User: The target is an Hpt domain-containing protein from Vibrionaceae, and the binder is a nanobody.
Target sequence: MYVIDEHLFTKATGVTYQSPQGLLFRQIAVRSLQKIEQDIPHSQELTKQLAHKVKGIALSCGMSDIARICSKVESYDRVINAKIAKNILSNKVKVMIQLCES
Starting nanobody, numbered straight along the chain: QVQLVESGGGPVEAGGSLRLSCAASGRTSSSLVLAWFRQAPGKEREFLSVLFWSDGTTSIADSVKGRFTMSRDPAKITVYLQMNGLKPEDTAVYYCAAVRNPLRALTQGRPLDFDWGQGTQVTVSS

A model of the two together, with the target as the first chain:
């Protein structure tokens, strides 16, 4: 089960999760993740670069368990099949969107 | 830094309408995000709406959905808040806020830097 660590969210963003600026932050994060989700099937980005991008957003949103998964995909990009890696990242992006919207 | 100037506030009778404007200048980009907030006396600031400049898409807070809409003038970096069916409870200072490159800050694990306008007063009389 994946959750947002609200303390980590505040530390990373400077605003609390339910504050007006926190709500805006989450809208921006959701929009950014939706764009990434749309681009994954057609992306010419290296899997390492894509994983790094998703990891950064996960850290900013207080999603340390997802960030750890993204870090593993980033570190093992030459071993993991690119299609499998993109599927992992796409699935985590979907979870991240759901977490930010809740 | 993005400079923001709000305008269009003022007194209005309940049931009336107003259109607020926010003009943005300075270090803007196609990734610019613009938002409306308001703050009523003695209350914390409230998020109202956001517009993503890259494609003009918007999101509106549930508290004002159906009455407020956000839009832009694509010829200049200006966004609007159309407010219909105004109620005394909508009395507040309305603020425009900007974030220039949100994806870059998010992916680098950094806080978003908000630029704020000075606000425009809306006063709804019964």
């Amino acid at each position: 089960m994946y959750v947002i660590d609200e303390h980590l969210f505040t530390k990373a963003t400077g605003v609390t999760y339910q504050s007006p600026q926190g709500l805006l932050f989450r809208q921006i994060a959701v929009r950014s993740l939706q764009k990434i989700e749309q681009d994954i099937p057609h992306s010419q980005e290296l899997t390492k670069q894509l994983a790094h991008k998703v990891k950064g957003i996960a850290l900013s949103c207080g999603m340390s368990d997802i960030a750890r998964i993204c870090s593993k995909v980033e570190s093992y990009d030459r071993v993991i099949n690119a299609k499998i890696a993109k599927n992992i990242l796409s699935n985590k992006v979907k979870v991240m969107i759901q977490l930010c919207e809740s | 830094q993005v400079q923001l100037v709000e305008s269009g506030g003022g007194p209005v009778e309940a049931g009336g309408s107003l259109r607020l404007s926010c003009a943005a200048s300075g270090r803007t980009s196609s990734s610019l995000v613009l938002a409306w907030f308001r703050q009523a006396p003695g209350k914390e600031r409230e998020f109202l709406s956001v517009l993503f400049w890259s494609d003009g898409t918007t999101s509106i807070a549930d508290s004002v959905k159906g009455r407020f809409t956000m839009s832009r003038d694509p010829a200049k970096i200006t966004v609007y808040l159309q407010m219909n069916g105004l109620k005394p409870e909508d009395t507040a200072v309305y603020y425009c806020a900007a974030v220039r490159n949100p994806l870059r800050a998010l992916t680098q694990g950094r806080p978003l830097d908000f630029d704020w306008g000075q606000g425009t007063q809306v006063t709804v009389s019964s």
All structures here are modelled, and the effect of each change is inferred from how a structure predictor rates the interface; nothing is measured. Take S54→D in CDR2 + G109→H in CDR3 first. What does that mutant do?

Model: The modelled interaction stays about the same, so the working design is still the starting one. S54 hydrogen-bonds to the target's R31, and D54 forms a salt bridge with it instead. G109 only grazes target G56 and S60, while H109 lies against G56 and L59. Perhaps little changes because position 54 already had a polar partner in R31.

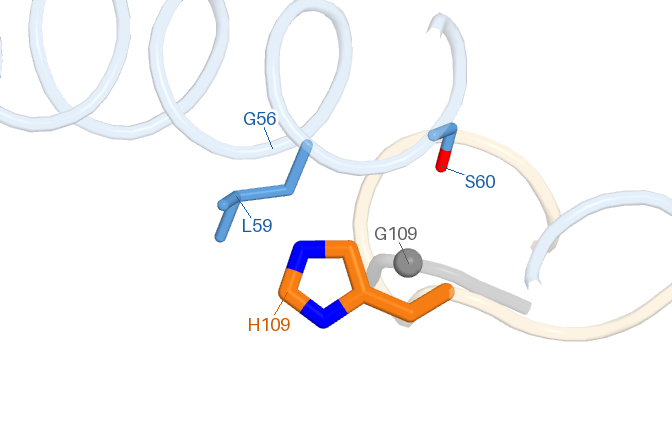
G109→H near target residues G56, L59 and S60, with the old side chain in gray, the new one in orange and the target's residues in blue. Dashes in these pictures mark polar contacts in a single prediction; the discussion ignores those that don't recur across predictions.

User: And F52→I + D55→S in CDR2, with L106→V in CDR3?

Model: No real change in the predicted interaction, and nothing is carried forward. I52 keeps its contact with target R31 but loses I28. S55 gives up the salt bridges D55 made with R31 and K35. V106 does all that L106 did: it sits against F25, I28 and A29, and its backbone hydrogen-bonds to S60. Valine is greasy like leucine, which may be why it serves here. Smaller contacts shift elsewhere, so the even result can't be assigned to any one substitution.

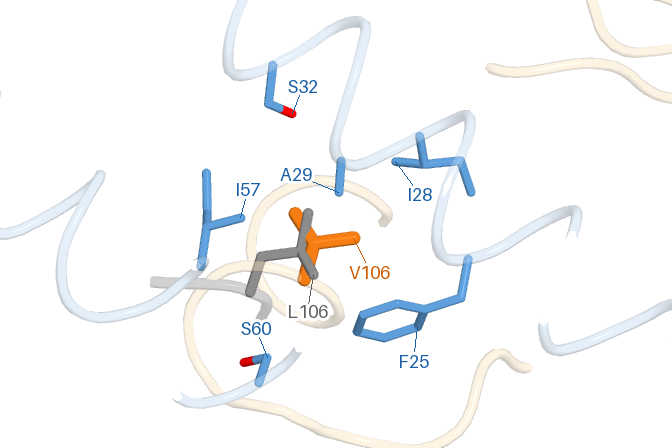
L106→V beside target residues F25, I28, A29, S32, I57 and S60.

User: Next, V33→F in CDR1 + L106→Y + T107→L in CDR3. How does this mutant fare?

Model: It gets much weaker by prediction, and the working design stands. Before the change, V33 rests on target I28, L106 fills in against F25, I28 and A29, and T107 touches K53 and I57. With all three replaced, the model finds no dependable placement, so there are no new contacts to interpret. Each new side chain is larger than the old one, so crowding is a plausible cause, though the trio can't be separated.

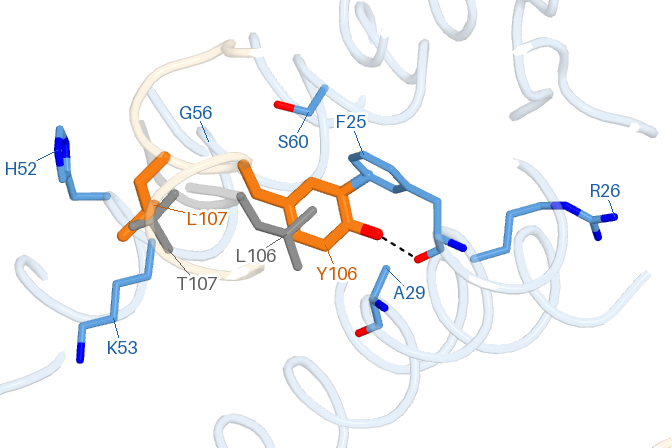
L106→Y and T107→L, with target residues F25, R26, A29, H52, K53, G56 and S60.

User: What about D55→F + S59→T in CDR2, plus R110→Y in CDR3?

Model: The modelled interaction gets weaker, and the substitutions are dropped. D55 bridges to the target's R31 and K35; F55 merely lies against R31, and neighboring S54 loses its hydrogen bond to R31. T59 gains a firmer contact with Q27, and Y110 still only brushes A12. Lost charge alone is a poor explanation, since D55→S sat in a mutant that held level. A bulky aromatic may suit this polar spot less well, but the other two substitutions could also contribute.

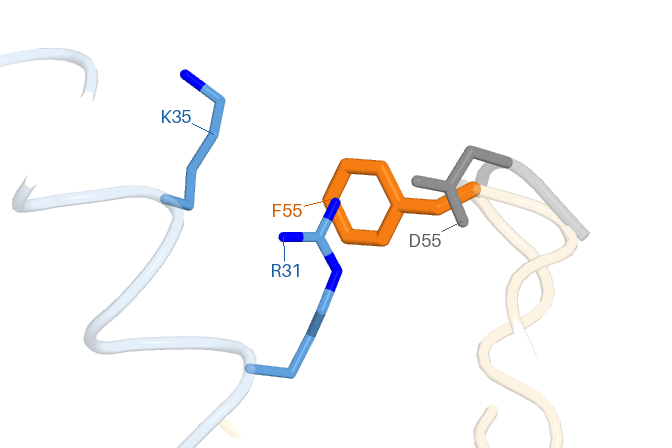
D55→F facing target residues R31 and K35.

User: Staying in CDR2, what happens with V50→S + S54→P?

Model: This mutant also comes out weaker in the model, so V50 and S54 stay. V50 packs against the target's L24, whereas S50 only skims L24 and Q27. P54 has no steady contact where S54 hydrogen-bonded to R31. The likely reason is that serine is too small and polar to replace valine against a leucine, and proline's side chain cannot hydrogen-bond. The pair doesn't show which loss matters more.

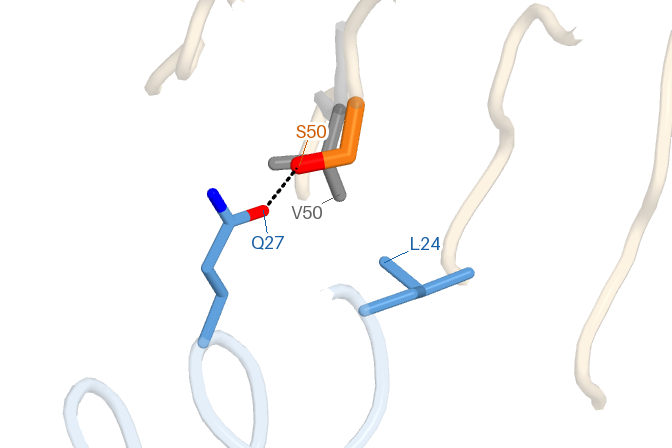
V50→S near target residues L24 and Q27.

User: Now a single substitution, F52→Y in CDR2.

Model: The predicted interaction is essentially unchanged, and F52 remains in the working design. F52 touches the target's I28 and R31; Y52 keeps R31 but loses the firm contact with I28. The ring is still there to lie against the arginine, which may be why so little is lost.

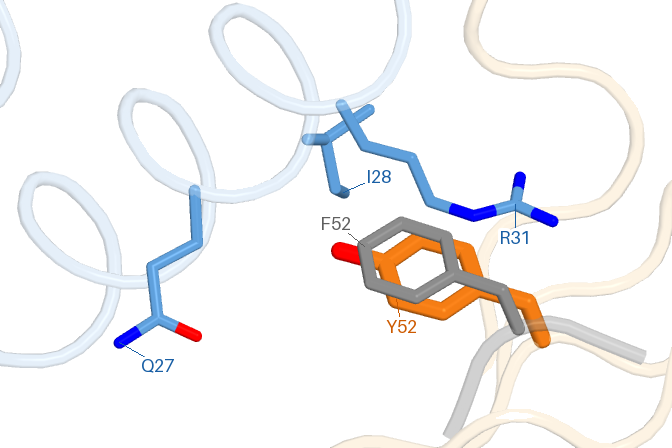
F52→Y with target residues Q27, I28 and R31.

User: How about V33→M in CDR1 + F114→W in CDR3?

Model: Much weaker, as modelled, and neither is kept. V33 rests on the target's I28, and F114 on Q21 and L24. The mutant has no reliable docked arrangement, so its contacts can't be compared. Both new side chains are larger, and a lack of room is a reasonable guess, but the two aren't tested apart.

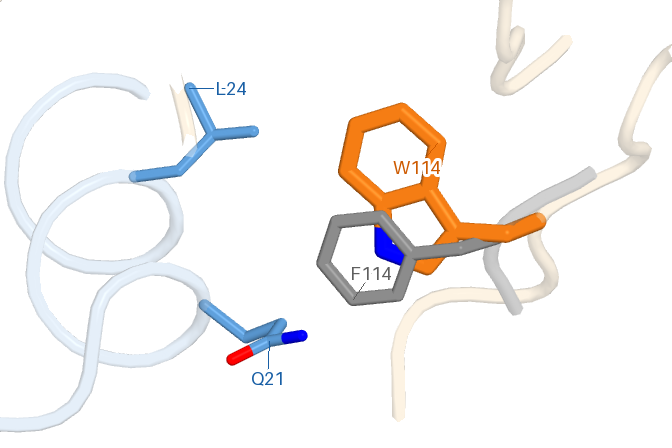
F114→W beside target residues Q21 and L24.

User: And T57→N alone, in CDR2?

Model: The modelled interaction gets stronger, and N57 joins the working design. T57 only grazes the target's R31, while N57 lies firmly against it. Nearby, the hydrogen bond from S54 moves from R31 to K35. Asparagine's polar amide probably suits a charged arginine better than threonine does. As the only substitution, it earns the credit.

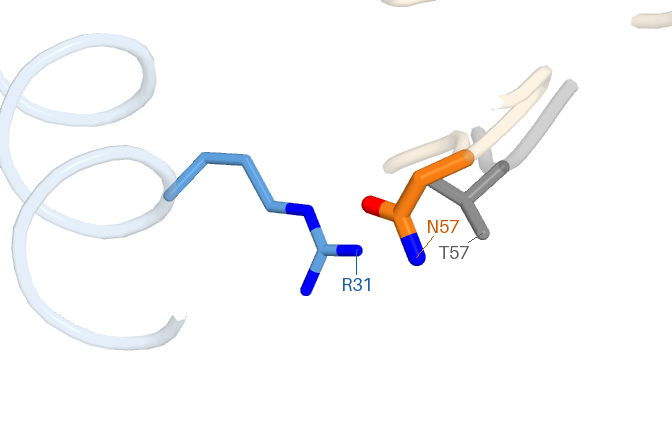
T57→N at target residue R31.

User: With N57 in place, try S59→T in CDR2 + L106→Y + L112→M in CDR3.

Model: That mutant is much weaker by prediction, so the working design keeps all three original residues. S59 hydrogen-bonds to the target's Q27, but T59 only brushes it. Y106 still touches F25 and reaches I57 and S60, yet it loses I28, A29 and the backbone hydrogen bond to S60. M112 holds on to F25, as L112 did. Tyrosine's bulk and polar end may fit poorly in a greasy pocket, though the blame can't be divided with certainty.

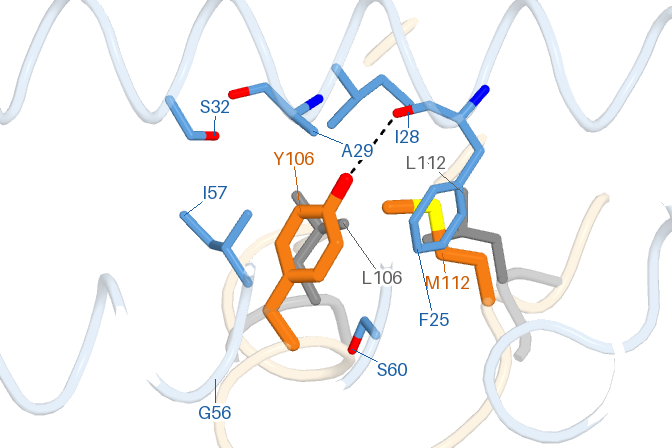
L106→Y and L112→M, with target residues F25, I28, A29, S32, G56, I57 and S60.

User: What does S59→H in CDR2 do together with L106→V + D113→K in CDR3?

Model: The interaction is predicted to get stronger, and H59, V106 and K113 are all carried forward. H59 keeps the hydrogen bond to the target's Q27 and also packs against it, perhaps because its ring covers more surface than serine. V106 retains the contacts of L106, including the backbone hydrogen bond to S60. Position 113 has no steady contact before or after. Losses elsewhere are F47's contact with Q27 and D55's bridge to K35. The gain belongs to the trio, as no mutant isolates its source.

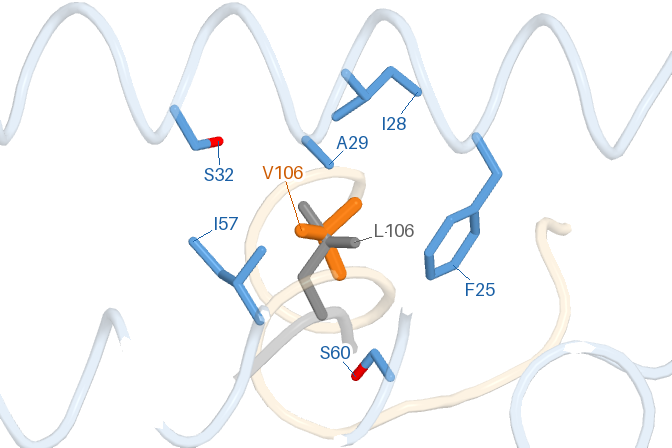
L106→V among target residues F25, I28, A29, S32, I57 and S60.

User: Then L103→D + G109→K + R110→K, all in CDR3?

Model: Weaker in the model, so none is kept, despite some attractive new contacts. L103 barely meets the target's S32, while D103 hydrogen-bonds to it and bridges to K53. K109 lies along A12, L59 and S60 and keeps G109's backbone hydrogen bond to S60. K110 only grazes A12, much as R110 did. Meanwhile P111 loses T13 and L112 loses L24. The contacts don't clearly account for the drop.

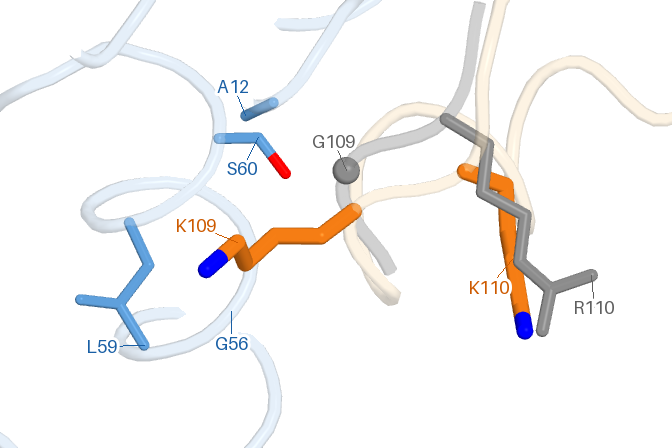
G109→K and R110→K near target residues A12, G56, L59 and S60.

User: And A105→L + F114→L, also in CDR3?

Model: The modelled interaction gets stronger, and both leucines enter the working design. A105 only brushes the target's F25 and S60; L105 packs against F25 and I28. L114 keeps F114's contact with L24 but gives up Q21, which L112 picks up along with a backbone-to-backbone hydrogen bond to T13. P102, however, lets go of I28. The added greasy surface at 105 is a plausible source of the gain, but the pair isn't split.

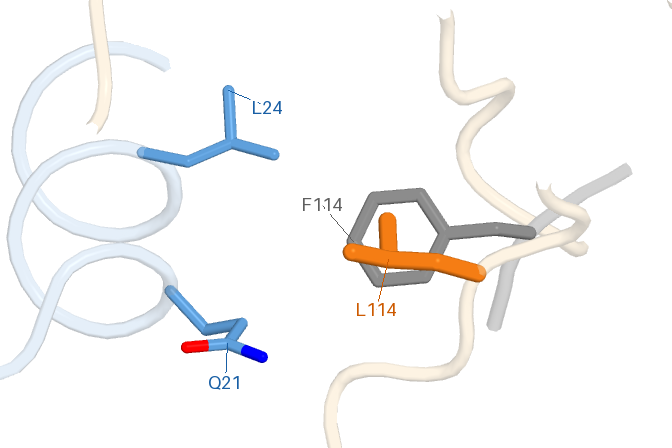
F114→L beside target residues Q21 and L24.

User: Next is A35→E in CDR1 + T107→S in CDR3.

Model: Its predicted interaction is much weaker, and the working design doesn't change. A35 packs against the target's L24; E35 hydrogen-bonds to Q21 instead. V33 then loses I28, and F37 loses P20 and L24. S107 has only loose touches where T107 packed on I57. A charged side chain is probably a poor fit among these greasy contacts, though T107→S may add to the damage.

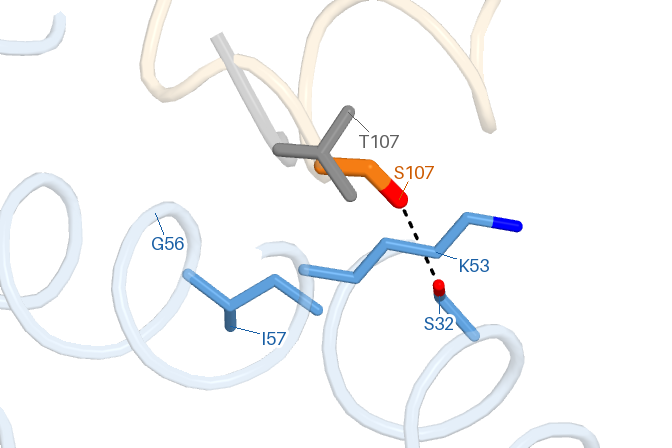
T107→S with target residues S32, K53, G56 and I57.

User: What if A35 becomes tryptophan instead, A35→W by itself?

Model: Again the modelled interaction gets much weaker, and A35 stays. The alanine rests on the target's L24, but with W35 the model no longer gives a trustworthy pose. Tryptophan is far larger than alanine, so there is probably no room for it. Here the loss does belong to position 35 alone.

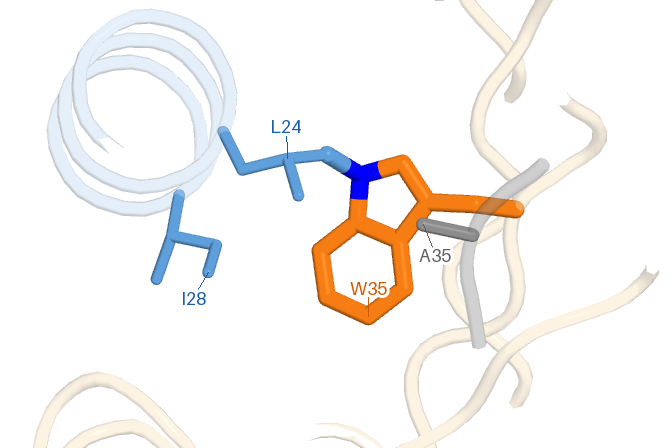
A35→W near target residues L24 and I28.

User: How about F52→V in CDR2 + R110→P + L112→V in CDR3?

Model: This one is much weaker too, by prediction, and is set aside. F52 contacts the target's I28 and R31, L112 packs on Q21 and F25 and shares a backbone hydrogen bond with T13, and R110 only grazes its neighbors. The mutant has no settled pose to compare. Both valines are smaller than what they replace, so lost reach may be part of it, but the share due to P110 is unknown.

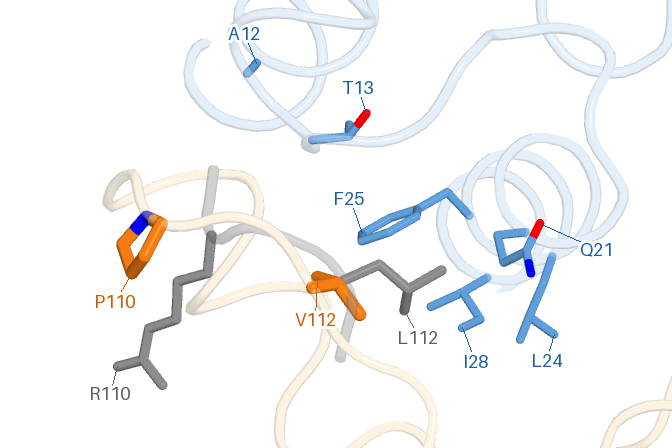
L112→V and R110→P around target residues A12, T13, Q21, L24, F25 and I28.

User: And D55→A in CDR2 + P111→K in CDR3?

Model: The predicted interaction is about the same, so D55 and P111 remain. A55 loses the salt bridge to the target's R31, while N57 gains a hydrogen bond to that arginine. K111's side chain hydrogen-bonds to the backbone of the target's K11 and packs on T13, which P111 only brushed. These new contacts may offset the lost bridge.

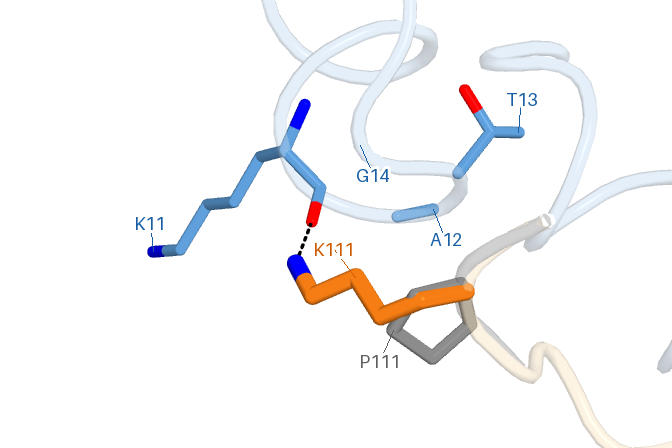
P111→K with target residues K11, A12, T13 and G14.

User: Which sequence is the overall best, then?

Model: It is the one carrying T57→N, S59→H, L106→V, D113→K, A105→L and F114→L, with a predicted interaction much stronger than the start's.
Best design: QVQLVESGGGPVEAGGSLRLSCAASGRTSSSLVLAWFRQAPGKEREFLSVLFWSDGNTHIADSVKGRFTMSRDPAKITVYLQMNGLKPEDTAVYYCAAVRNPLRLVTQGRPLKLDWGQGTQVTVSS

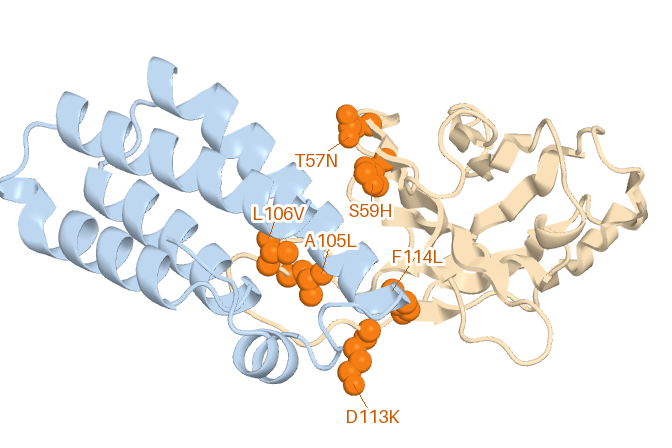
The whole complex, target in pale blue and binder in pale orange, with the side chains that differ from the start as orange spheres.

User: What does this target want from a binder?

Model: The predictions favor a greasy core with a polar rim. In the core, V33, A35, F37, F47 and V50 meet target residues such as P20, L24 and I28, while L105, V106 and L112 gather around F25 and its neighbors. Position 35 should stay small: tryptophan alone is heavily penalized, and glutamate does badly in a pair. At 106, leucine or valine serves, while tyrosine appears only in much weaker mutants. Leucine at 114 belongs to a favorable pair, tryptophan to a much weaker one. Larger residues at 33 are also suspect, but never tested alone.

On the rim, N57 against R31 is the clearest single gain, and H59 on Q27 is a promising part of a stronger trio. An aromatic at 52 works, as tyrosine matches phenylalanine. D55 can bridge to R31, yet mutants without that charge sometimes hold level, so it looks helpful rather than essential.

What to avoid, as far as the predictions go, is bulk or charge at 35, serine in place of V50, and trust in new polar contacts for their own sake: D103 gains a salt bridge in a mutant that still gets weaker.